Editing a minibinder against a PadR family transcriptional regulator

Target sequence: MLEQREKIATNIRKGVLEYCVLGSLANDDKYGLELAEELTKRHLTAGEGSLYPLLARMKTAGLVETRWEEGGAGRKRKYYSITERGRLMLKEFRSVWAEITTQVDELLGGQHGQGH

Starting binder sequence: DDDDEYSAEELIQMFLNMFEPKLLSRMISRIIKAARNGDKEQLEKHIKDFAQYIIHVILDFIEYLEENQ

Folding the sequences together gives this model.
């Protein structure tokens, strides 16, 4: 069923979303709406609102830092930047993710070209 | 101390300017669509999502006032 598929995807996304944010910010500083739009477009978040508590926790953990900038129409926007600690965490994630996906794929099949 | 007291009108305008209109519109639209479809699980999910954004904007506004005083 589509409900079960979406529940599985939601659980997986929760485990990787923080590092997807770091990956996005490694490319460029962004404000919350930009992050929300990119992650939604990539189907990496189930809800744009849940991104904001995550960003707050990431700032508290020292993975990102923030600054206020003037946006259009007098809007004040909080921009997020990845920190050096965030870059190290992202590097660790890439290594761990590669190992985990390899082991999951091996456990689930090991058959030639699993997508044939 | 510098007098950083904002008028009520100034505070209201600053608070409203903390919202992203595109995001508000999308979140409200998702709520309305889920309600029309009778999808109670999605409705609750989108309402929670909207509430999280609102709380975030309030907390950001407070933080902004503290950092710019």
């Amino acid at each position: 069923m589509l409900e079960q598929r979406e529940k599985i995807a939601t659980n997986i996304r929760k485990g990787v979303l923080e590092y997807c944010v770091l990956g996005s910010l490694a490319n460029d500083d962004k404000y919350g709406l930009e992050l929300a739009e990119e992650l939604t477009k990539r189907h990496l978040t189930a809800g744009e609102g849940s991104l904001y508590p995550l960003l707050a926790r990431m700032k508290t953990a020292g993975l990102v830092e923030t600054r206020w900038e003037e946006g259009g129409a007098g809007r004040k926007r909080k921009y997020y930047s990845i920190t050096e600690r965030g870059r190290l965490m992202l590097k660790e994630f890439r290594s761990v993710w590669a190992e985990i996906t390899t082991q999951v794929d091996e456990l689930l099949g090991g058959q030639h070209g699993q997508g044939h | 101390d510098d007098d950083d007291e904002y008028s009520a009108e100034e505070l209201i305008q600053m608070f409203l300017n903390m919202f992203e209109p595109k995001l508000l519109s999308r979140m409200i639209s998702r709520i309305i669509k889920a309600a029309r479809n009778g999808d109670k699980e999605q409705l609750e999910k989108h309402i929670k999502d909207f509430a999280q954004y609102i709380i975030h904007v309030i907390l950001d506004f407070i933080e902004y006032l503290e950092e710019n005083q």

All structures and binding outcomes here are computed predictions, not laboratory measurements.

1. Problem: Binder M18 (helix 1) touches target W68, and K22 (helix 2) grazes target L33 and E37. In helix 3, D49 hydrogen-bonds to the target's E48–S50 backbone and D60 salt-bridges target K78. Do M18L, K22L, D49L and D60N reduce predicted affinity? Solution: Yes, so the starting design remains the incumbent. L49 cannot make those hydrogen bonds, and N60 trades the salt bridge for a hydrogen bond. These losses probably outweigh new contacts with target G74–K76.

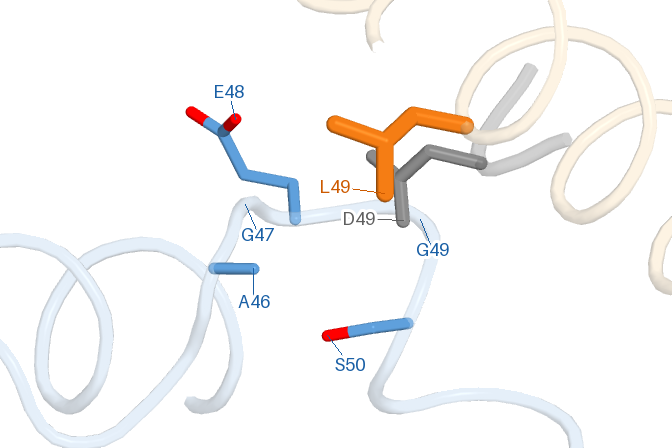
D49L beside target A46–S50, with the old side chain gray, the new one orange and target residues blue. Throughout, dashed lines are the polar contacts of just the one model drawn; the description keeps to bonds found in a majority of the models.

2. Problem: Binder loop residue F19 brushes target R75, D60 pairs with target K78, and Y64 (helix 3) rests against target W68 and K76. Is the F19S, D60E, Y64H mutant predicted to bind better than the incumbent? Solution: No, it is poorer. E60 keeps the salt bridge and S19's backbone bonds to target R75, but H64 leaves target W68. The smaller ring may cover this patch too sparsely.

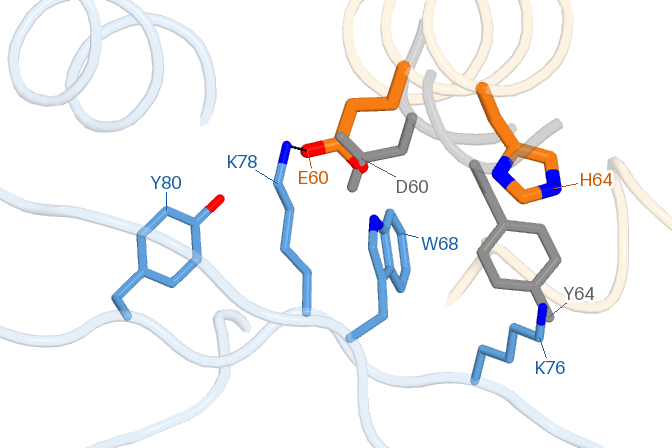
D60E and Y64H near target W68, K76 and K78.

3. Problem: Binder K22 skims target L33 and E37, while in helix 3, E41 faces the like-charged target E3 and E67 hydrogen-bonds to target W68. How do K22E, E41R and E67S alter the interaction? Solution: Predicted binding is about the same, and the incumbent stays. R41 salt-bridges target E3 and E22 meets target L33, but S67 loses the hydrogen bond, so gains and losses may cancel.

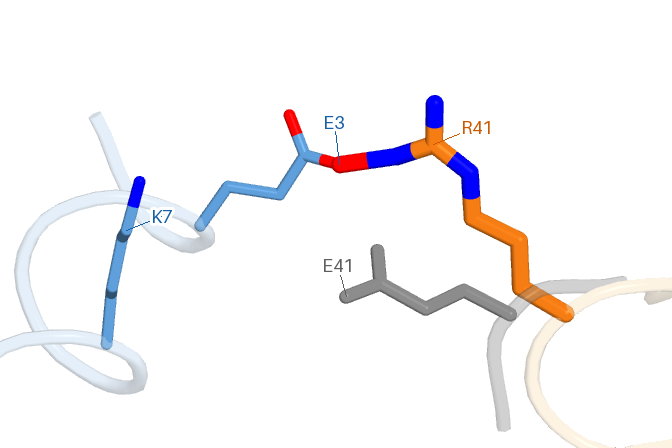
E41R near target E3 and K7.

4. Problem: Binder M27 (helix 2) lies against target E48, and H56 (helix 3) against target Y52. Do M27N and H56L reduce predicted affinity? Solution: Yes, sharply. No reliable complex emerges, so new contacts are unknown. Shortening methionine or removing the histidine ring may undermine packing along this target helix.

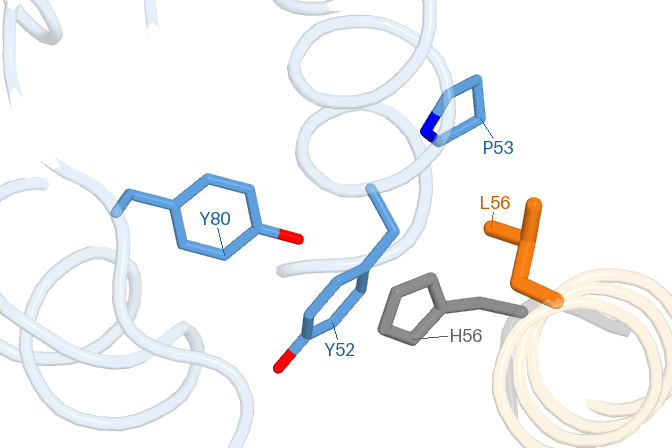
H56L near target Y52, P53 and Y80.

5. Problem: Binder loop residue E20 touches target Y31 and L33 and salt-bridges target R77. L23 (helix 2) contacts target E48 and Y52, and D49 bonds to the target backbone. Do E20W, L23S and D49N make a better binder? Solution: No, a far poorer one is predicted, with uncertain placement. Losing both carboxylates and a hydrophobic side chain plausibly removes several anchors at once.

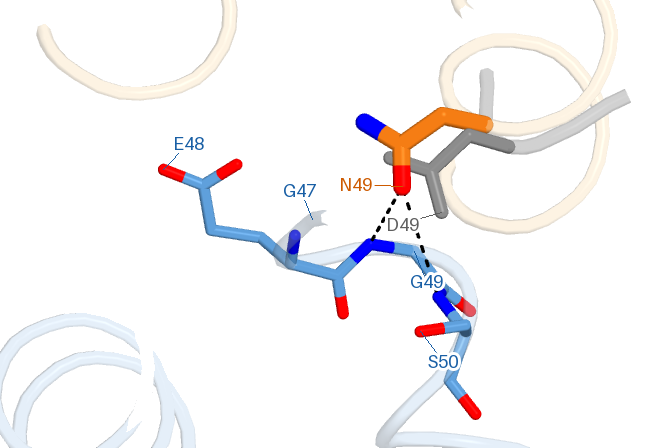
D49N beside target G47–S50.

6. Problem: Binder R26 (helix 2) salt-bridges target E37 and E48, L23 meets target E48 and Y52, and D60 and Y64 flank target W68. How do L23A, R26W, D60E and Y64F alter the interaction? Solution: The modelled interaction is greatly diminished. There is no dependable structure to inspect, though lost charge pairing and reduced packing around target E48 are possible causes.

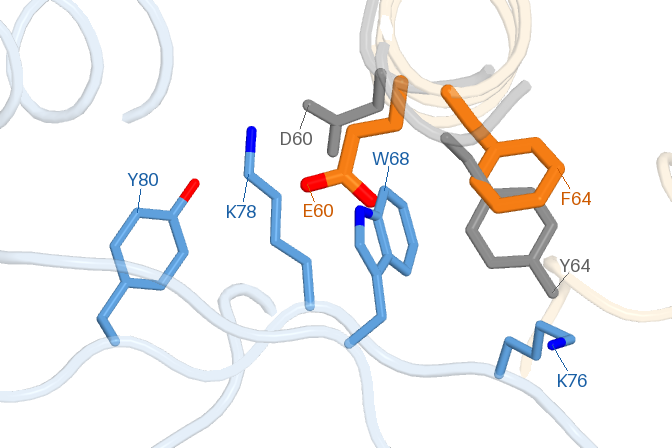
D60E and Y64F near target W68, K76 and K78.

7. Problem: Binder Q52 (helix 3) contacts target G49, S50 and P53, hydrogen-bonding to the S50 backbone. Binder M18, M27 and H56 touch target W68, E48 and Y52, respectively. Do M18I, M27K, Q52V and H56I reduce predicted affinity? Solution: Yes, greatly, and the binder's position becomes unclear. Valine cannot replace glutamine's hydrogen bond, and β-branched residues may strain helix 3, but no edit is isolated.

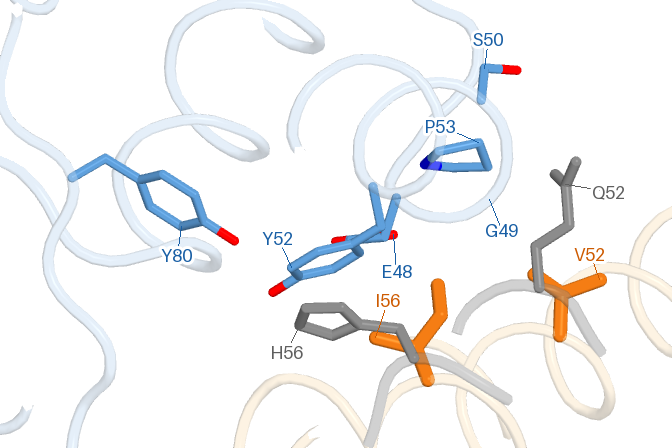
Q52V and H56I near target S50, Y52 and P53.

8. Problem: Binder E20 pairs with target R77, R26 with target E37 and E48, and D49 with the target's E48–S50 backbone. Is the E20W, R26K, D49Y mutant a better binder? Solution: No, predicted binding is much poorer, without a trustworthy arrangement. Lysine preserves the positive charge, so suspicion falls more on the bulky aromatics replacing acids.

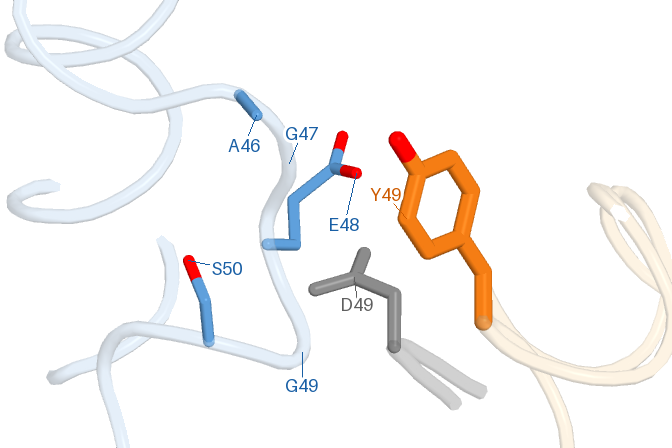
D49Y beside target A46–S50.

9. Problem: Binder H56 touches target Y52, and Y64 touches target W68 and K76. How do H56Y and Y64W alter the interaction? Solution: The predicted interaction is enhanced, and this mutant becomes the incumbent. Y56 keeps target Y52 and also reaches target P53 and A56, while W64 retains its partners. Larger rings probably bury more surface, though either edit could supply the gain.

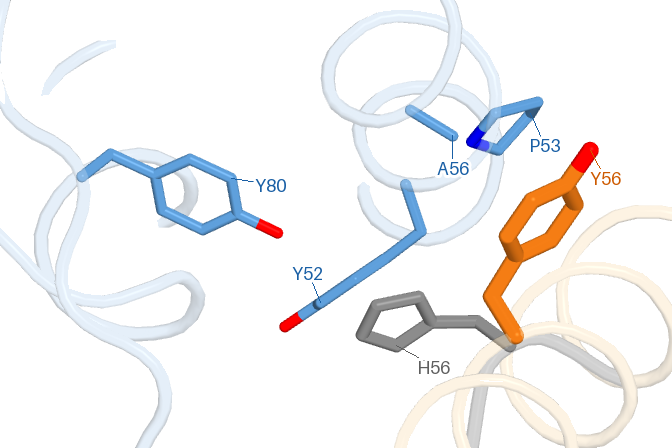
H56Y near target Y52, P53 and A56.

10. Problem: Binder M27 leans on target E48, and Q52 on target G49 and S50. Do M27K and Q52L reduce predicted affinity? Solution: Yes, severely, leaving no credible bound structure. Although lysine could in principle pair with target E48, it might be repelled by binder R26 and R30. Leucine, meanwhile, may suit the target's polar backbone poorly.

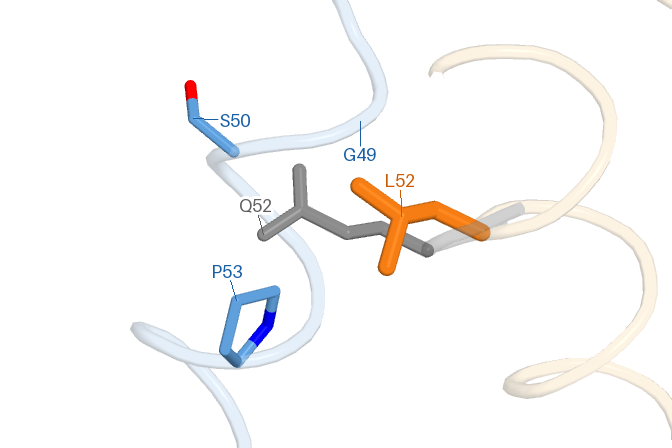
Q52L near target G49, S50 and P53.

11. Problem: Binder F19 grazes target R75, E20 pairs with target R77, L23 meets target E48 and Y52, and Q52 meets target G49 and S50. Do F19A, E20D, L23F and Q52F make a better binder? Solution: No, it is predicted to be far poorer and cannot be placed reliably. The phenylalanines may crowd the target helix, and aspartate may lack the necessary reach.

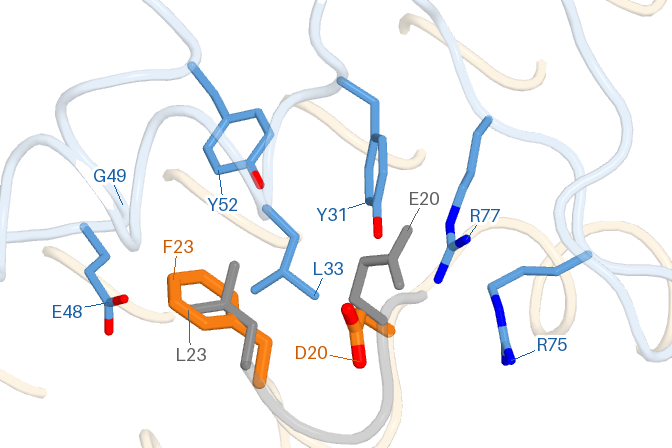
E20D and L23F, laid onto the incumbent's pose, near target L33, E48, Y52 and R77.

12. Problem: In binder helix 1, Q13 has no lasting target contact, N17 touches target G74, and M18 touches target W68 and K76. Q52 adjoins target G49 and S50. How do Q13E, N17G, M18G and Q52D alter the interaction? Solution: It is greatly diminished in the prediction. G17 and D52 make only glancing contacts, and E13 and G18 none that persist. Lost packing is a likely cause, and consecutive glycines may loosen the helix.

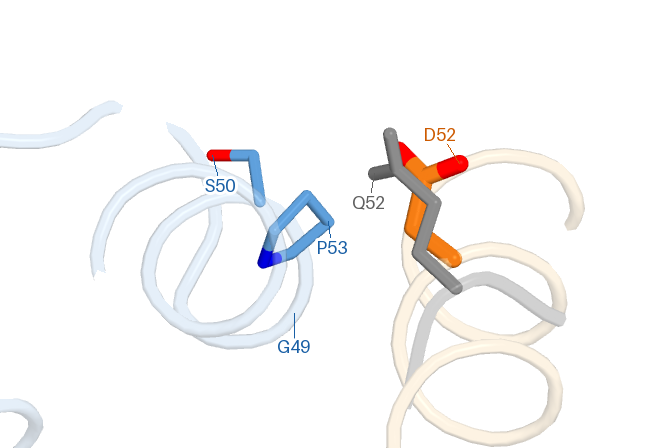
Q52D near target G49, S50 and P53.

13. Problem: Binder D3, in the N-terminal loop, has no regular partner, F19 skims target R75, and K45 (helix 3) brushes target A46. Do D3K, F19I and K45F reduce predicted affinity? Solution: No, they raise it, and all are carried forward. F45 covers target A46 and G47, I19's backbone hydrogen-bonds to target R75, and K3 remains unengaged. The small alanine and glycine plausibly offer a shelf for the ring, although its contribution is not isolated.

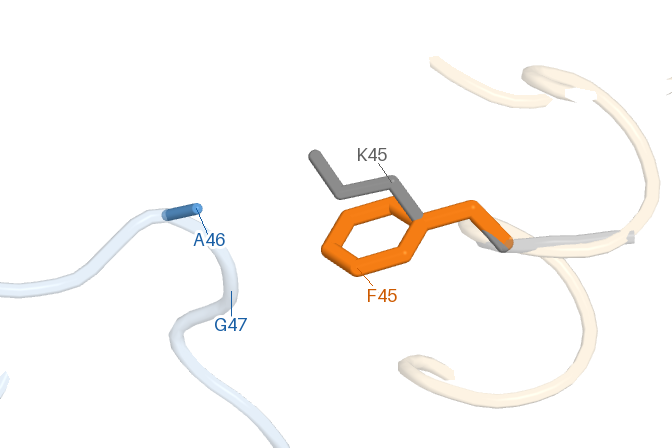
K45F beside target A46 and G47.

14. Problem: Binder E20 contacts target Y31, L33 and R77, and Y53 (helix 3) rests on target Y52. Is the E20D, Y53F mutant a better binder than the incumbent? Solution: No, its predicted binding is far poorer. F53 still meets target Y52, but D20 keeps only target L33, losing the salt bridge. The shorter acid is the likelier culprit, though the missing hydroxyl could matter too.

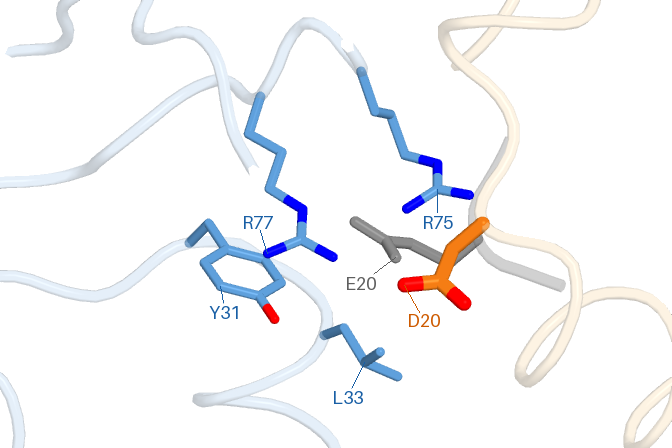
E20D near target Y31, L33, R75 and R77.

15. Problem: Binder M18 touches target W68 and K76, L23 and M27 share target E48, and Y56 spans target Y52, P53 and A56. How do M18F, L23K, M27D and Y56Q alter the interaction? Solution: The computed interaction is diminished. F18 keeps its partners, and K23 salt-bridges target E48 but leaves target Y52. D27 puts a like charge beside target E48, while Q56 loses target P53 and A56. Repulsion and thinner packing probably outweigh the new bridge.

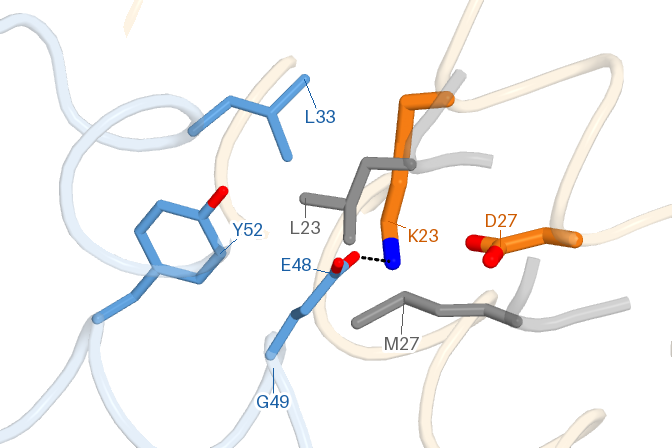
L23K and M27D near target L33, E48 and Y52.

16. Problem: Binder M14 (helix 1) and V57 (helix 3) lack persistent target contacts, N17 hydrogen-bonds to the backbone of target G74 and K76, and M18 touches target W68 and K76. Do M14I, N17G, M18I and V57T reduce predicted affinity? Solution: No, they raise it, giving a new incumbent. I14 reaches target K76, I18 preserves the packing, and T57 stays unengaged. G17 keeps the backbone bond to target K76, while target R75 gains bonds to the binder's L16 and G17 backbone and a salt bridge to binder E20. Glycine may let the chains settle closer. It also appears in mutant 12, whose other edits may have masked any benefit.

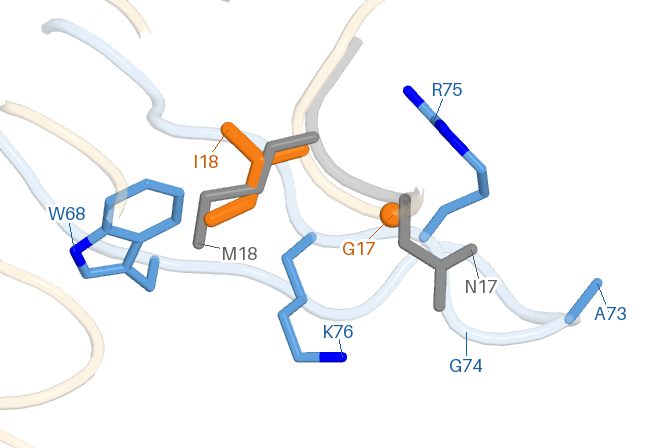
N17G and M18I near target W68 and A73–K76.

The best design combines the edits of mutants 9, 13 and 16. Its interface is confidently modelled, and it is predicted to bind far better than the start.

Final binder sequence: DDKDEYSAEELIQIFLGIIEPKLLSRMISRIIKAARNGDKEQLEFHIKDFAQYIIYTILDFIEWLEENQ

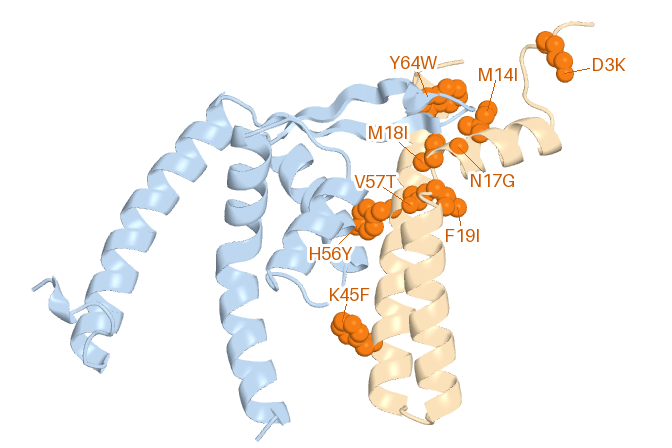
The final complex, with the target pale blue, the binder pale orange and side chains that differ from the start as orange spheres.

Because every mutant combines edits, preferences at single positions are inferences. The predictions favor complementary charges: binder E20 reaching target R75 and R77, binder K22, R26 and R30 facing target E37 and E48, and binder D60 and E63 facing target K78. Along the target's G47–P53 stretch, they favor aspartate at binder position 49 for backbone hydrogen bonds, glutamine at 52, and hydrophobic L23 and M27.

Predicted gains accompany broad aromatic side chains: binder F45 over target A46 and G47, Y56 across target Y52, P53 and A56, and W64 against target W68 and K76. They also accompany isoleucines at binder positions 14, 18 and 19 and glycine at 17, where the binder's backbone bonds to target R75 and K76.

The predictions argue against shortening binder E20, replacing D49 or Q52, placing polar or charged residues at 23 and 27, or stripping bulk from 18, 56 and 64. A new salt bridge is no guarantee of better predicted binding when other contacts are lost alongside it.